Interviewer: A leucine flanked by charged residues sits at the heart of this helical site, on a nucleotidyltransferase family protein from Sulfuricurvum sp.

The target sequence: MVATNDILVKLRELKPLLAERYALTRIGLFGSFARNEASESSDIDVVVEMEGKFRSYLEVQDLLEQSLSHKIDLIRLHDHMRPRFKNRILQEALYV

The starting nanobody, numbered sequentially along its chain: EVQLVESGGGLVQAGGSLRLSCVASGITLSDSVNAWYRQPPGNERDWVATIVSTITAYADSVKGRFTVSRDNAKNTLYLQMNSLEPEDTATYYCWDLKEIIWGQGTLVTVSS

Co-folded model of the target and the binder:
């Protein structure tokens, strides 16, 4: 089972590539892995601030899944999100 | 045993070139994300370049001068460094994301 600290290390090391290629400015872990409640079947919930191109979203999701060898539930922060949902993510996320 | 071994460092005059190699054993580099980092004397480790599959990315300070590549048949990561500047003086480290491991480093010294 993948440990939360290992995920954070890997996200930190991927951040420069994602910033250079996708205009990523923030990346963090949230959900069950951030709360230390994950099981072997849990998806890794990842939150990003990056360019809003749909192709870029798909490419980042694929890159993260390949790099982490795990299913990724990717959420891009944007201005049209429900405010309570966005605020919950911002409060819970472990940013690198 | 999983191991990364860097080589190719040395003393070079400004404007010169070097190619660094990182040979992997115990892992297959093509299955992972690999990077070069460097640590200038008395400073923290700085990101230089990353390669995953055929995708590459570079720090602004080396873009256009450095090229990262992999030779899958030799299980070797390369960093071609051209137009070297004294500010490029550092110990260069190879890194693997999948195993979260570093090599021991190879020293590059660029003299003016």
């Amino acid at each position: 089972m993948v440990a939360t600290n290992d995920i954070l290390v890997k996200l930190r090391e991927l951040k420069p590539l994602l910033a250079e290629r996708y205009a990523l400015t923030r990346i963090g872990l949230f959900g069950s892995f951030a709360r230390n409640e994950a099981s072997e079947s849990s998806d890794i919930d990842v939150v990003v601030e990056m360019e809003g191109k749909f192709r870029s979203y798909l490419e980042v999701q694929d890159l993260l899944e390949q790099s982490l060898s795990h299913k990724i539930d990717l959420i891009r922060l944007h201005d049209h999100m429900r405010p309570r949902f966005k605020n919950r993510i911002l409060q819970e996320a472990l940013y690198v | 045993e999983v191991q990364l071994v860097e080589s190719g460092g040395g003393l070079v005059q400004a404007g010169g070139s070097l190619r660094l190699s990182c040979v992997a054993s115990g892992i297959t580099l093509s299955d992972s994300v690999n990077a070069w980092y460097r640590q200038p004397p008395g400073n923290e480790r700085d990101w230089v370049a990353t390669i995953v599959s055929t995708i590459t990315a570079y720090a602004d300070s080396v873009k256009g001068r450095f090229t990262v590549s992999r030779d899958n048949a030799k299980n070797t990561l390369y960093l071609q460094m051209n137009s070297l500047e004294p500010e490029d003086t550092a110990t260069y480290y190879c890194w693997d994301l999948k195993e979260i491991i570093w090599g021991q480093g190879t020293l590059v010294t660029v003299s003016s």

Designer: Every structure and binding effect here comes from computation rather than measurement. Substitutions are always in the binder, and the residues they touch belong to the target.

Interviewer: Val33 in CDR1 rests against target Leu14 and Ser67. Does Val33→Asn make a better binder?

Designer: No, it is predicted to be far poorer, so the parent sequence, our best so far, stays. No reliable pose emerges; a polar amide may suit that leucine poorly.

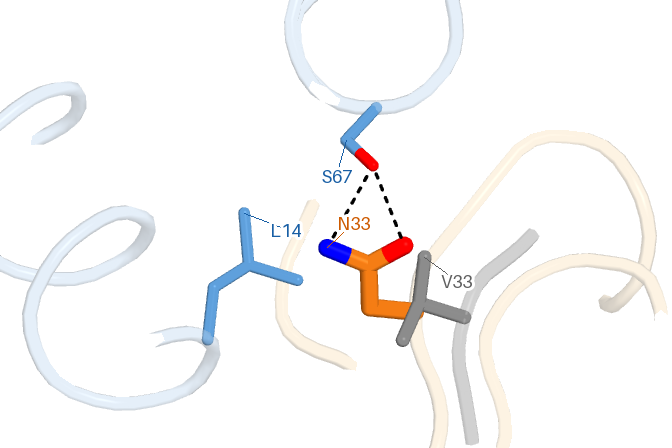
Val33→Asn beside target Leu14 and Ser67, with the old side chain gray, the new orange and target residues blue. The close-ups each come from a single predicted structure, whose polar contacts are dashed; a bond that most other predictions lack is treated as absent in the text.

Interviewer: Ala57 in CDR2 touches Leu17 and Glu20. Does Ala57→Tyr weaken or strengthen binding?

Designer: It greatly weakens predicted binding. The complex becomes uncertain, perhaps because the ring lacks room in this parent sequence.

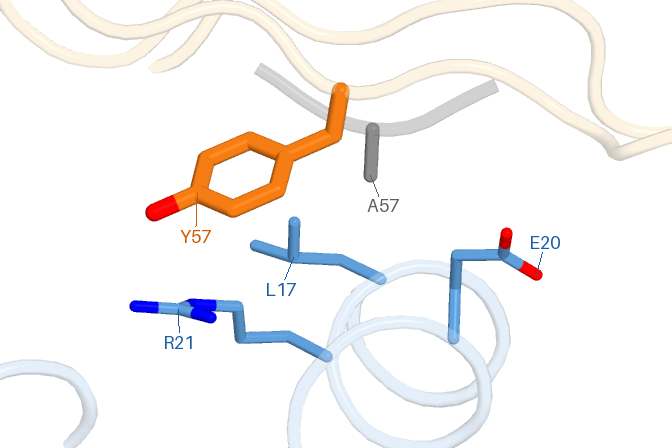
Ala57→Tyr with target Leu17, Glu20 and Arg21.

Interviewer: In CDR2, Val52 meets Leu63 and Ser53 grazes Gln66, while Ile100 in CDR3 covers Asp6, Val9 and Lys10. Which binds tighter, Val52→Thr + Ser53→Lys + Ile100→Met or the parent sequence?

Designer: The variant, by a wide predicted margin, and it becomes the parent sequence. All three positions keep their partners, while binder Val33 loses Ser67. Flexible methionine might fit the helix better, but no substitution can take individual credit.

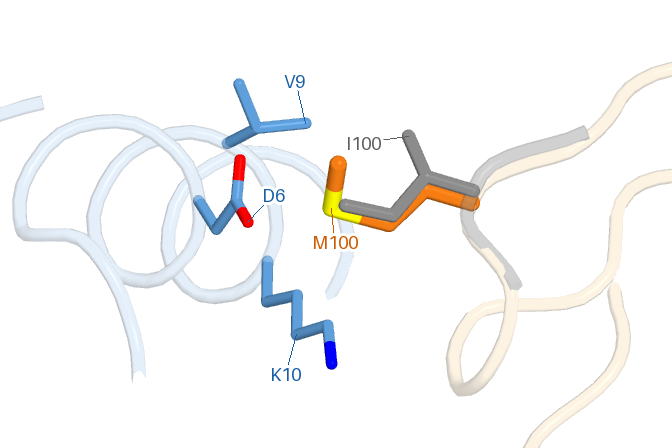
Ile100→Met with target Asp6, Val9 and Lys10.

Interviewer: My budget covers only improvements. Does Thr52→Ile, next to Leu63, qualify?

Designer: No, computed binding falls sharply. Ile52 still meets Leu63. Elsewhere in the binder, Val33 regains Ser67, Lys53 hydrogen-bonds to Gln66, and Trp47 loses Leu17. These contacts don't explain so large a drop.

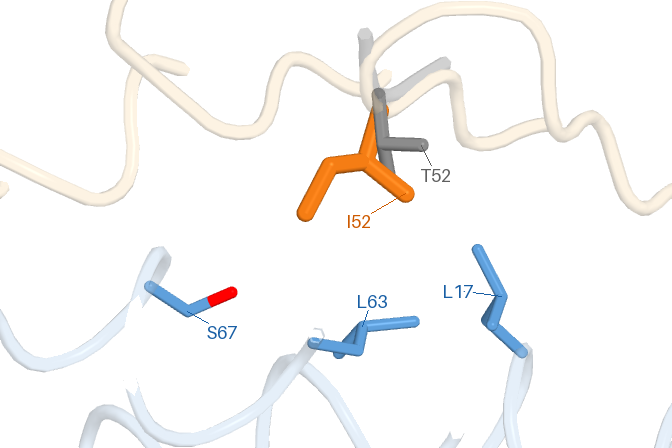
Thr52→Ile with target Leu17, Leu63 and Ser67.

Interviewer: Thr50 in CDR2 touches Leu17; Ala57 touches Leu17, Glu20 and Arg21; Trp95 in CDR3 lies against Glu13. Is Thr50→Ile + Ala57→Lys + Trp95→Ser an improvement?

Designer: No, it is predicted to bind much worse, with no dependable pose. Crowding around Leu17 or losing the tryptophan's broad surface could each contribute.

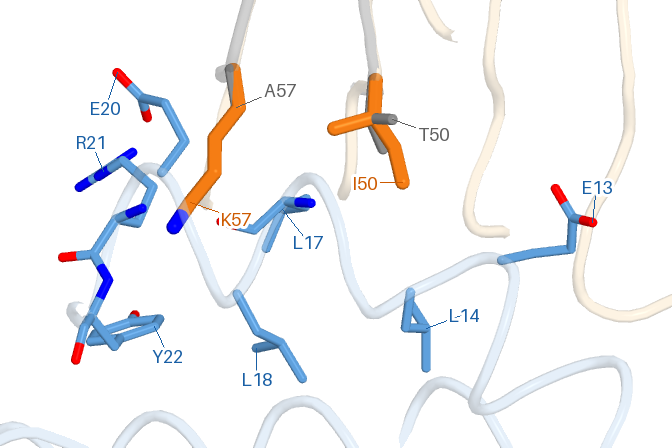
Thr50→Ile + Ala57→Lys laid onto the parent pose near target Leu17, Glu20 and Arg21.

Interviewer: At that Leu17 contact, does Thr50→Arg alone strengthen or weaken binding?

Designer: It weakens modelled binding severely, leaving the placement unresolved. A long, charged side chain probably fits badly against the hydrophobic leucine.

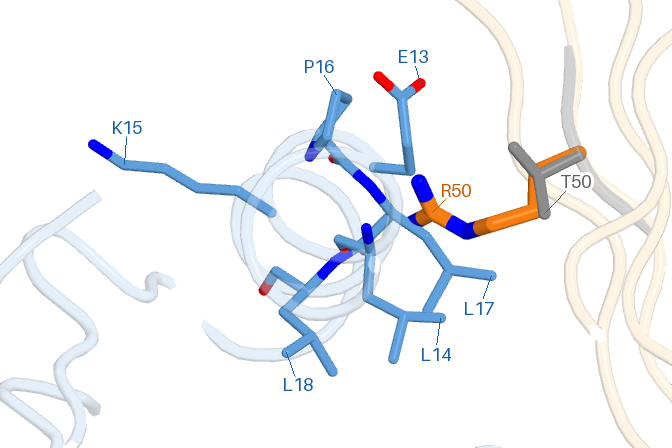
Thr50→Arg laid onto the parent pose near target Glu13, Leu14 and Leu17.

Interviewer: Thr52 meets Leu63, Tyr58 in CDR2 brushes Glu20, and Leu97 in CDR3 contacts Lys10, Leu14 and Ser67. How does Thr52→Val + Tyr58→Phe + Leu97→Gly compare with the parent sequence?

Designer: The parent sequence is expected to bind far more tightly. The variant has no convincing pose. Glycine removes a packing side chain and may loosen the loop, though this step doesn't isolate it.

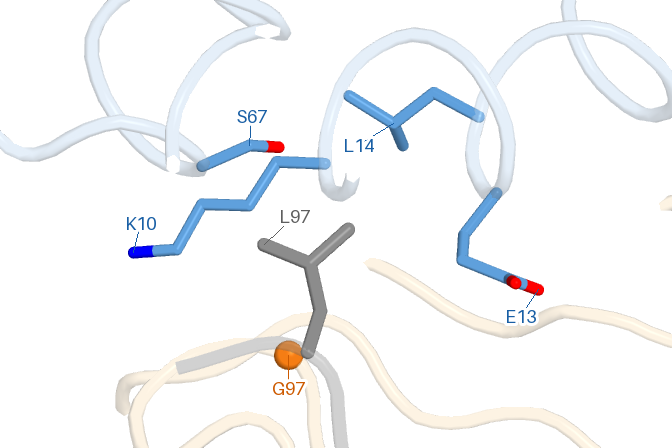
Leu97→Gly with target Lys10, Glu13, Leu14 and Ser67.

Interviewer: Thr56 in CDR2 makes a backbone hydrogen bond to Arg21. Does Thr56→Asn earn a place in the budget?

Designer: No, predicted binding is about flat, so threonine stays. The bond persists, and binder Ile55 gains contact with Tyr22. A backbone interaction plausibly tolerates either small polar side chain.

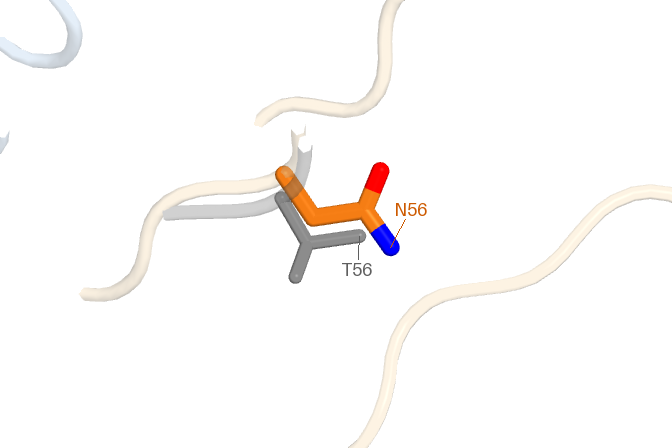
Thr56→Asn, with no target residue near enough to draw.

Interviewer: Neighbouring Ile55 leans on Leu17 and Arg21. Is the Ile55→Arg version better?

Designer: No, it is far poorer in the prediction and cannot be placed reliably. A positive charge beside target Arg21 may be repelled.

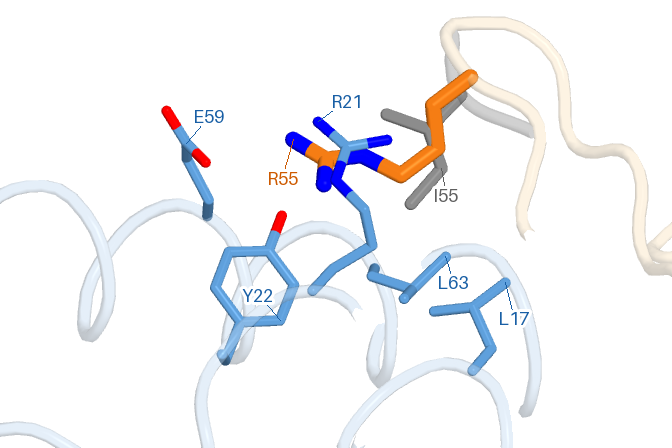
Ile55→Arg laid onto the parent pose near target Leu17, Arg21 and Tyr22.

Interviewer: Ala57 sits against Leu17, Glu20 and Arg21. Which way does Ala57→Pro move binding?

Designer: Steeply down, as computed, with no trustworthy pose. Proline restricts the backbone and removes its amide hydrogen, which could distort CDR2.

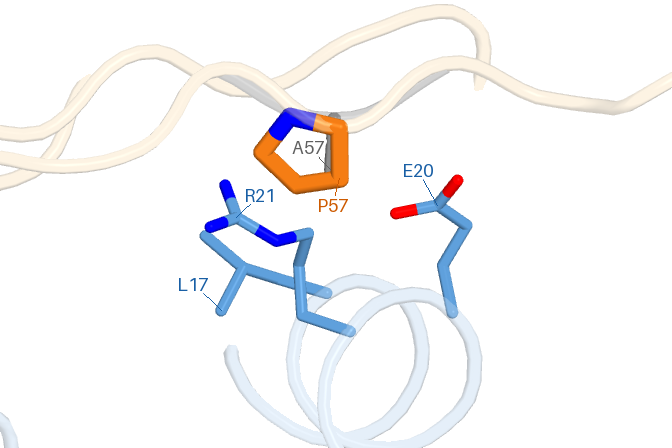
Ala57→Pro laid onto the parent pose near target Leu17, Glu20 and Arg21.

Interviewer: Ile55 contacts Leu17 and Arg21; Leu97 contacts Lys10, Leu14 and Ser67; Met100 contacts Asp6, Val9 and Lys10. Which holds tighter, Ile55→Leu + Leu97→Phe + Met100→His or the parent sequence?

Designer: The parent sequence, by a large predicted margin. The variant's pose is uncertain, and with three packing residues reshaped together, the cause is too.

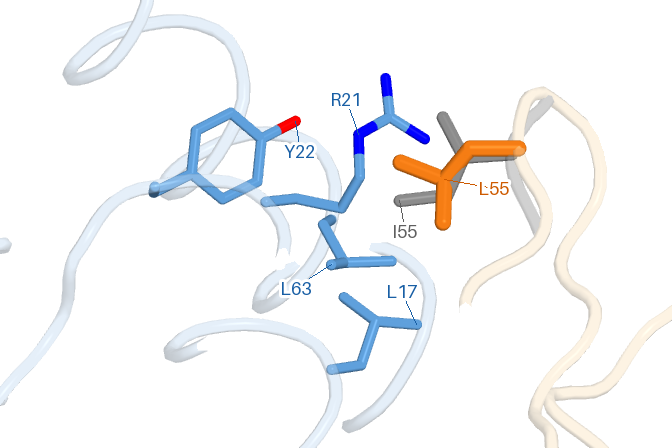
Ile55→Leu laid onto the parent pose near target Leu17, Arg21, Tyr22 and Leu63.

Interviewer: Does Leu97→Phe alone, at that same patch, qualify as an improvement?

Designer: It does; predicted binding rises, and this becomes the parent sequence. Phe97 keeps leucine's partners, adding Glu13 and a backbone hydrogen bond to Lys10. Binder Tyr37 gains a bond to Glu13's backbone and Val33 trades Leu14 for Gln66 and Ser67, while Thr52 loses Leu63 and Ile55 loses Leu17. The ring probably fills the space between the helices better. The previous loss therefore seems to involve the accompanying substitutions.

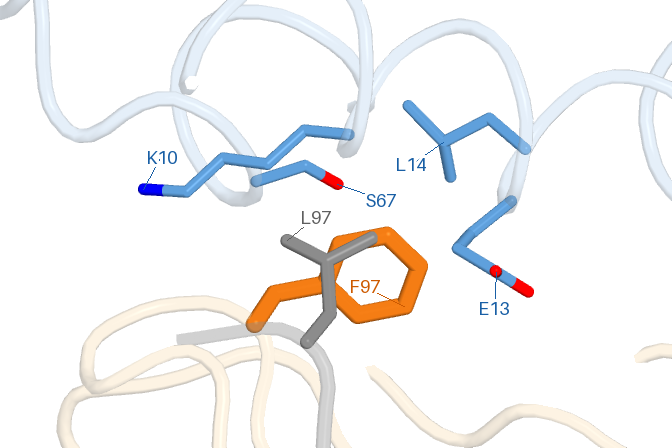
Leu97→Phe with target Lys10, Glu13, Leu14 and Ser67.

Interviewer: With Phe97 spanning Lys10, Glu13, Leu14 and Ser67, does Phe97→Val weaken or strengthen binding?

Designer: It weakens it greatly in the model. Valine retains Lys10 and Ser67 but loses Glu13, Leu14 and the backbone bond, although binder Lys98 gains one to Lys10. Valine appears too short to bridge the patch.

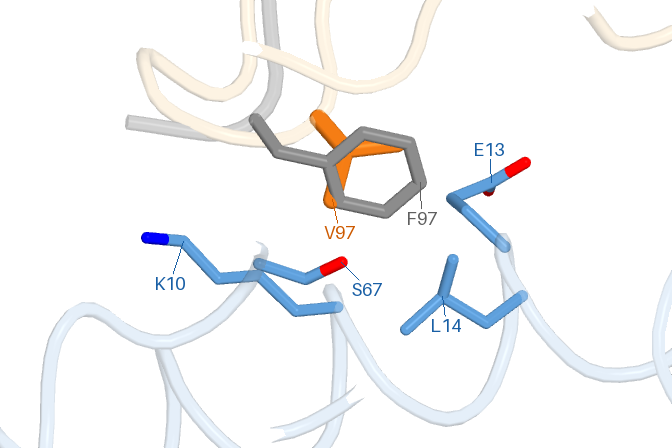
Phe97→Val with target Lys10, Glu13, Leu14 and Ser67.

Interviewer: Val33 now touches Gln66 and Ser67. Which binds tighter here, Val33→Asn or the parent sequence?

Designer: The parent sequence is predicted to be far ahead. Asn33 hydrogen-bonds to Ser67, but the pose shifts: binder Lys53 and Thr54 lose their bonds to Gln66, and Trp47 loses Glu20. The new bond apparently cannot repay that disruption.

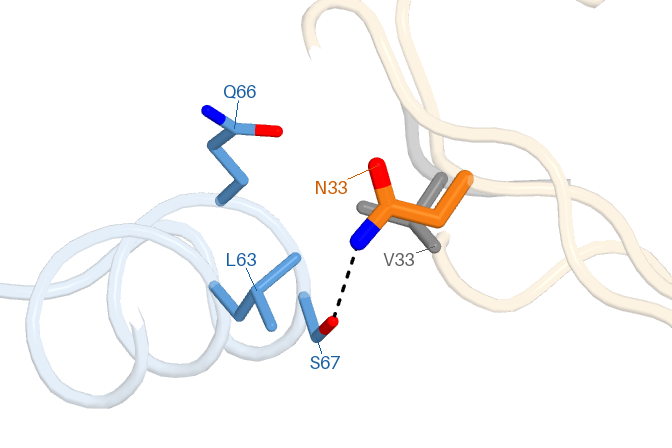
Val33→Asn with target Leu63, Gln66 and Ser67.

Interviewer: Ala57 now touches only Leu17. Is Ala57→Tyr worth funding on this parent sequence?

Designer: Yes, computed binding goes up, and tyrosine is carried forward. It reaches Leu17, Arg21, Tyr22 and Leu63 and hydrogen-bonds to Tyr22, though binder Tyr37 loses a bond to Glu13. Given its poor showing earlier, the intervening substitutions may have repositioned the binder enough to admit the ring.

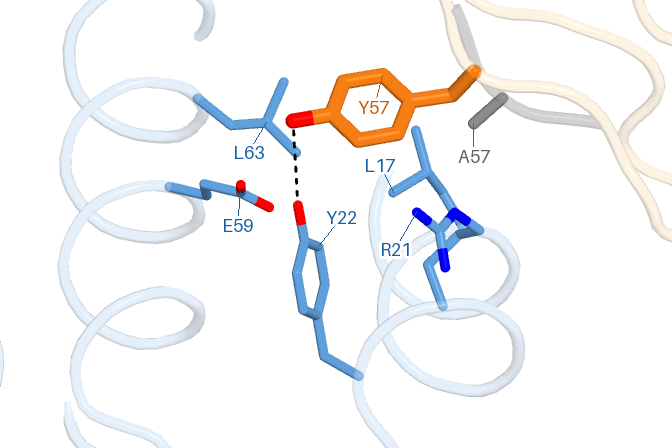
Ala57→Tyr with target Leu17, Arg21, Tyr22 and Leu63.

Interviewer: Ala59 in CDR2 just skims Glu20. Does Ala59→Arg give a better binder?

Designer: No, they are predicted to be on par, so alanine stays. Arginine also only skims Glu20, forming no salt bridge, and probably remains mostly in solvent.

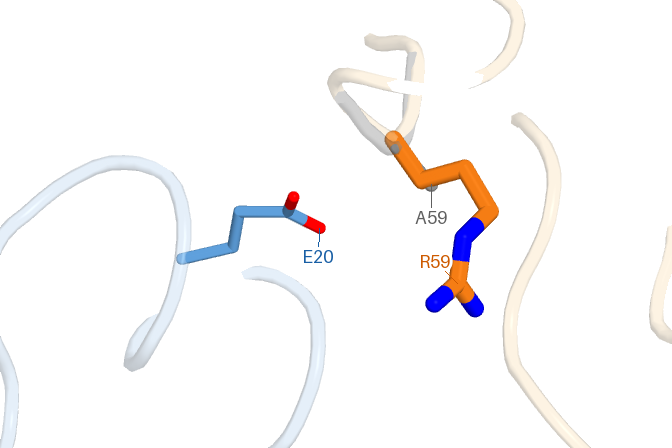
Ala59→Arg with target Glu20.

Interviewer: Ala59 borders Glu20, Phe97 spans Lys10, Glu13, Leu14 and Ser67, and Lys98 grazes Lys10 and Ser69. Does Ala59→Tyr + Phe97→Tyr + Lys98→Tyr strengthen or weaken binding?

Designer: Predicted binding weakens drastically, and no clear pose remains. Burying a hydroxyl at position 97 could be costly, but the other tyrosines may also matter.

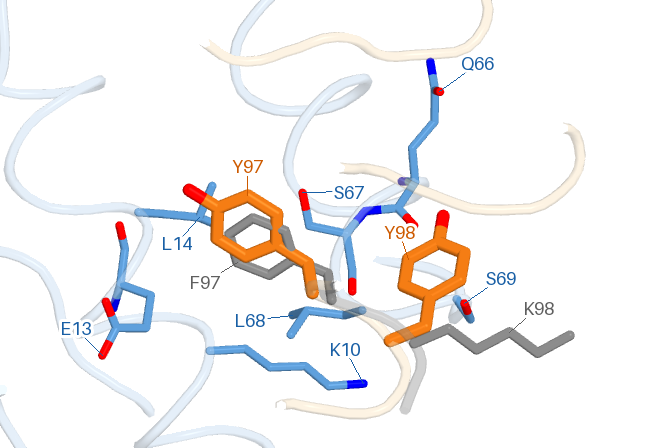
Phe97→Tyr + Lys98→Tyr laid onto the parent pose near target Lys10, Leu14, Ser67 and Ser69.

Interviewer: Which design comes out best overall?

Designer: The one carrying Val52→Thr + Ser53→Lys + Ala57→Tyr + Leu97→Phe + Ile100→Met. It is predicted to bind far better than the start, with a confidently modelled interface.

Its sequence: EVQLVESGGGLVQAGGSLRLSCVASGITLSDSVNAWYRQPPGNERDWVATITKTITYYADSVKGRFTVSRDNAKNTLYLQMNSLEPEDTATYYCWDFKEMIWGQGTLVTVSS

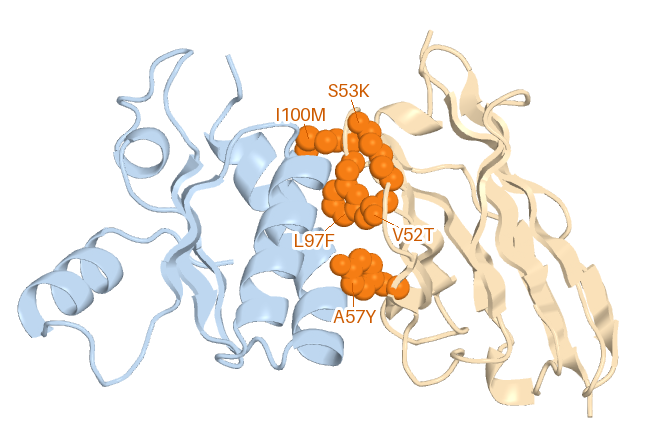
The whole final complex, target pale blue and binder pale orange, with side chains that differ from the start as orange spheres.

Interviewer: What does this target want from a binder?

Designer: The predictions favor two aromatic anchors: Phe97 across target Lys10, Glu13, Leu14 and Ser67, and Tyr57 against Leu17, Arg21, Tyr22 and Leu63. The tyrosine depends on context, helping in the design that already carries the other substitutions.

Around those anchors, they favor compact side chains in the binder: nonpolar Val33, and threonine at 50 and 52. Met100 covers target Asp6, Val9 and Lys10, while binder Lys53 and Thr54 hydrogen-bond to Gln66. The framework contributes too. Trp47 lies over target Pro16, Leu17 and Glu20, and Tyr37, Arg45 and Trp102 join CDR3's Trp95 around target Glu13, with Arg45 forming a salt bridge.

They disfavor arginine at binder positions 50 and 55, asparagine at 33, isoleucine at 52, proline at 57 and shrinking 97 to valine. Asparagine at 56 and arginine at 59 are tolerated but bring no predicted gain.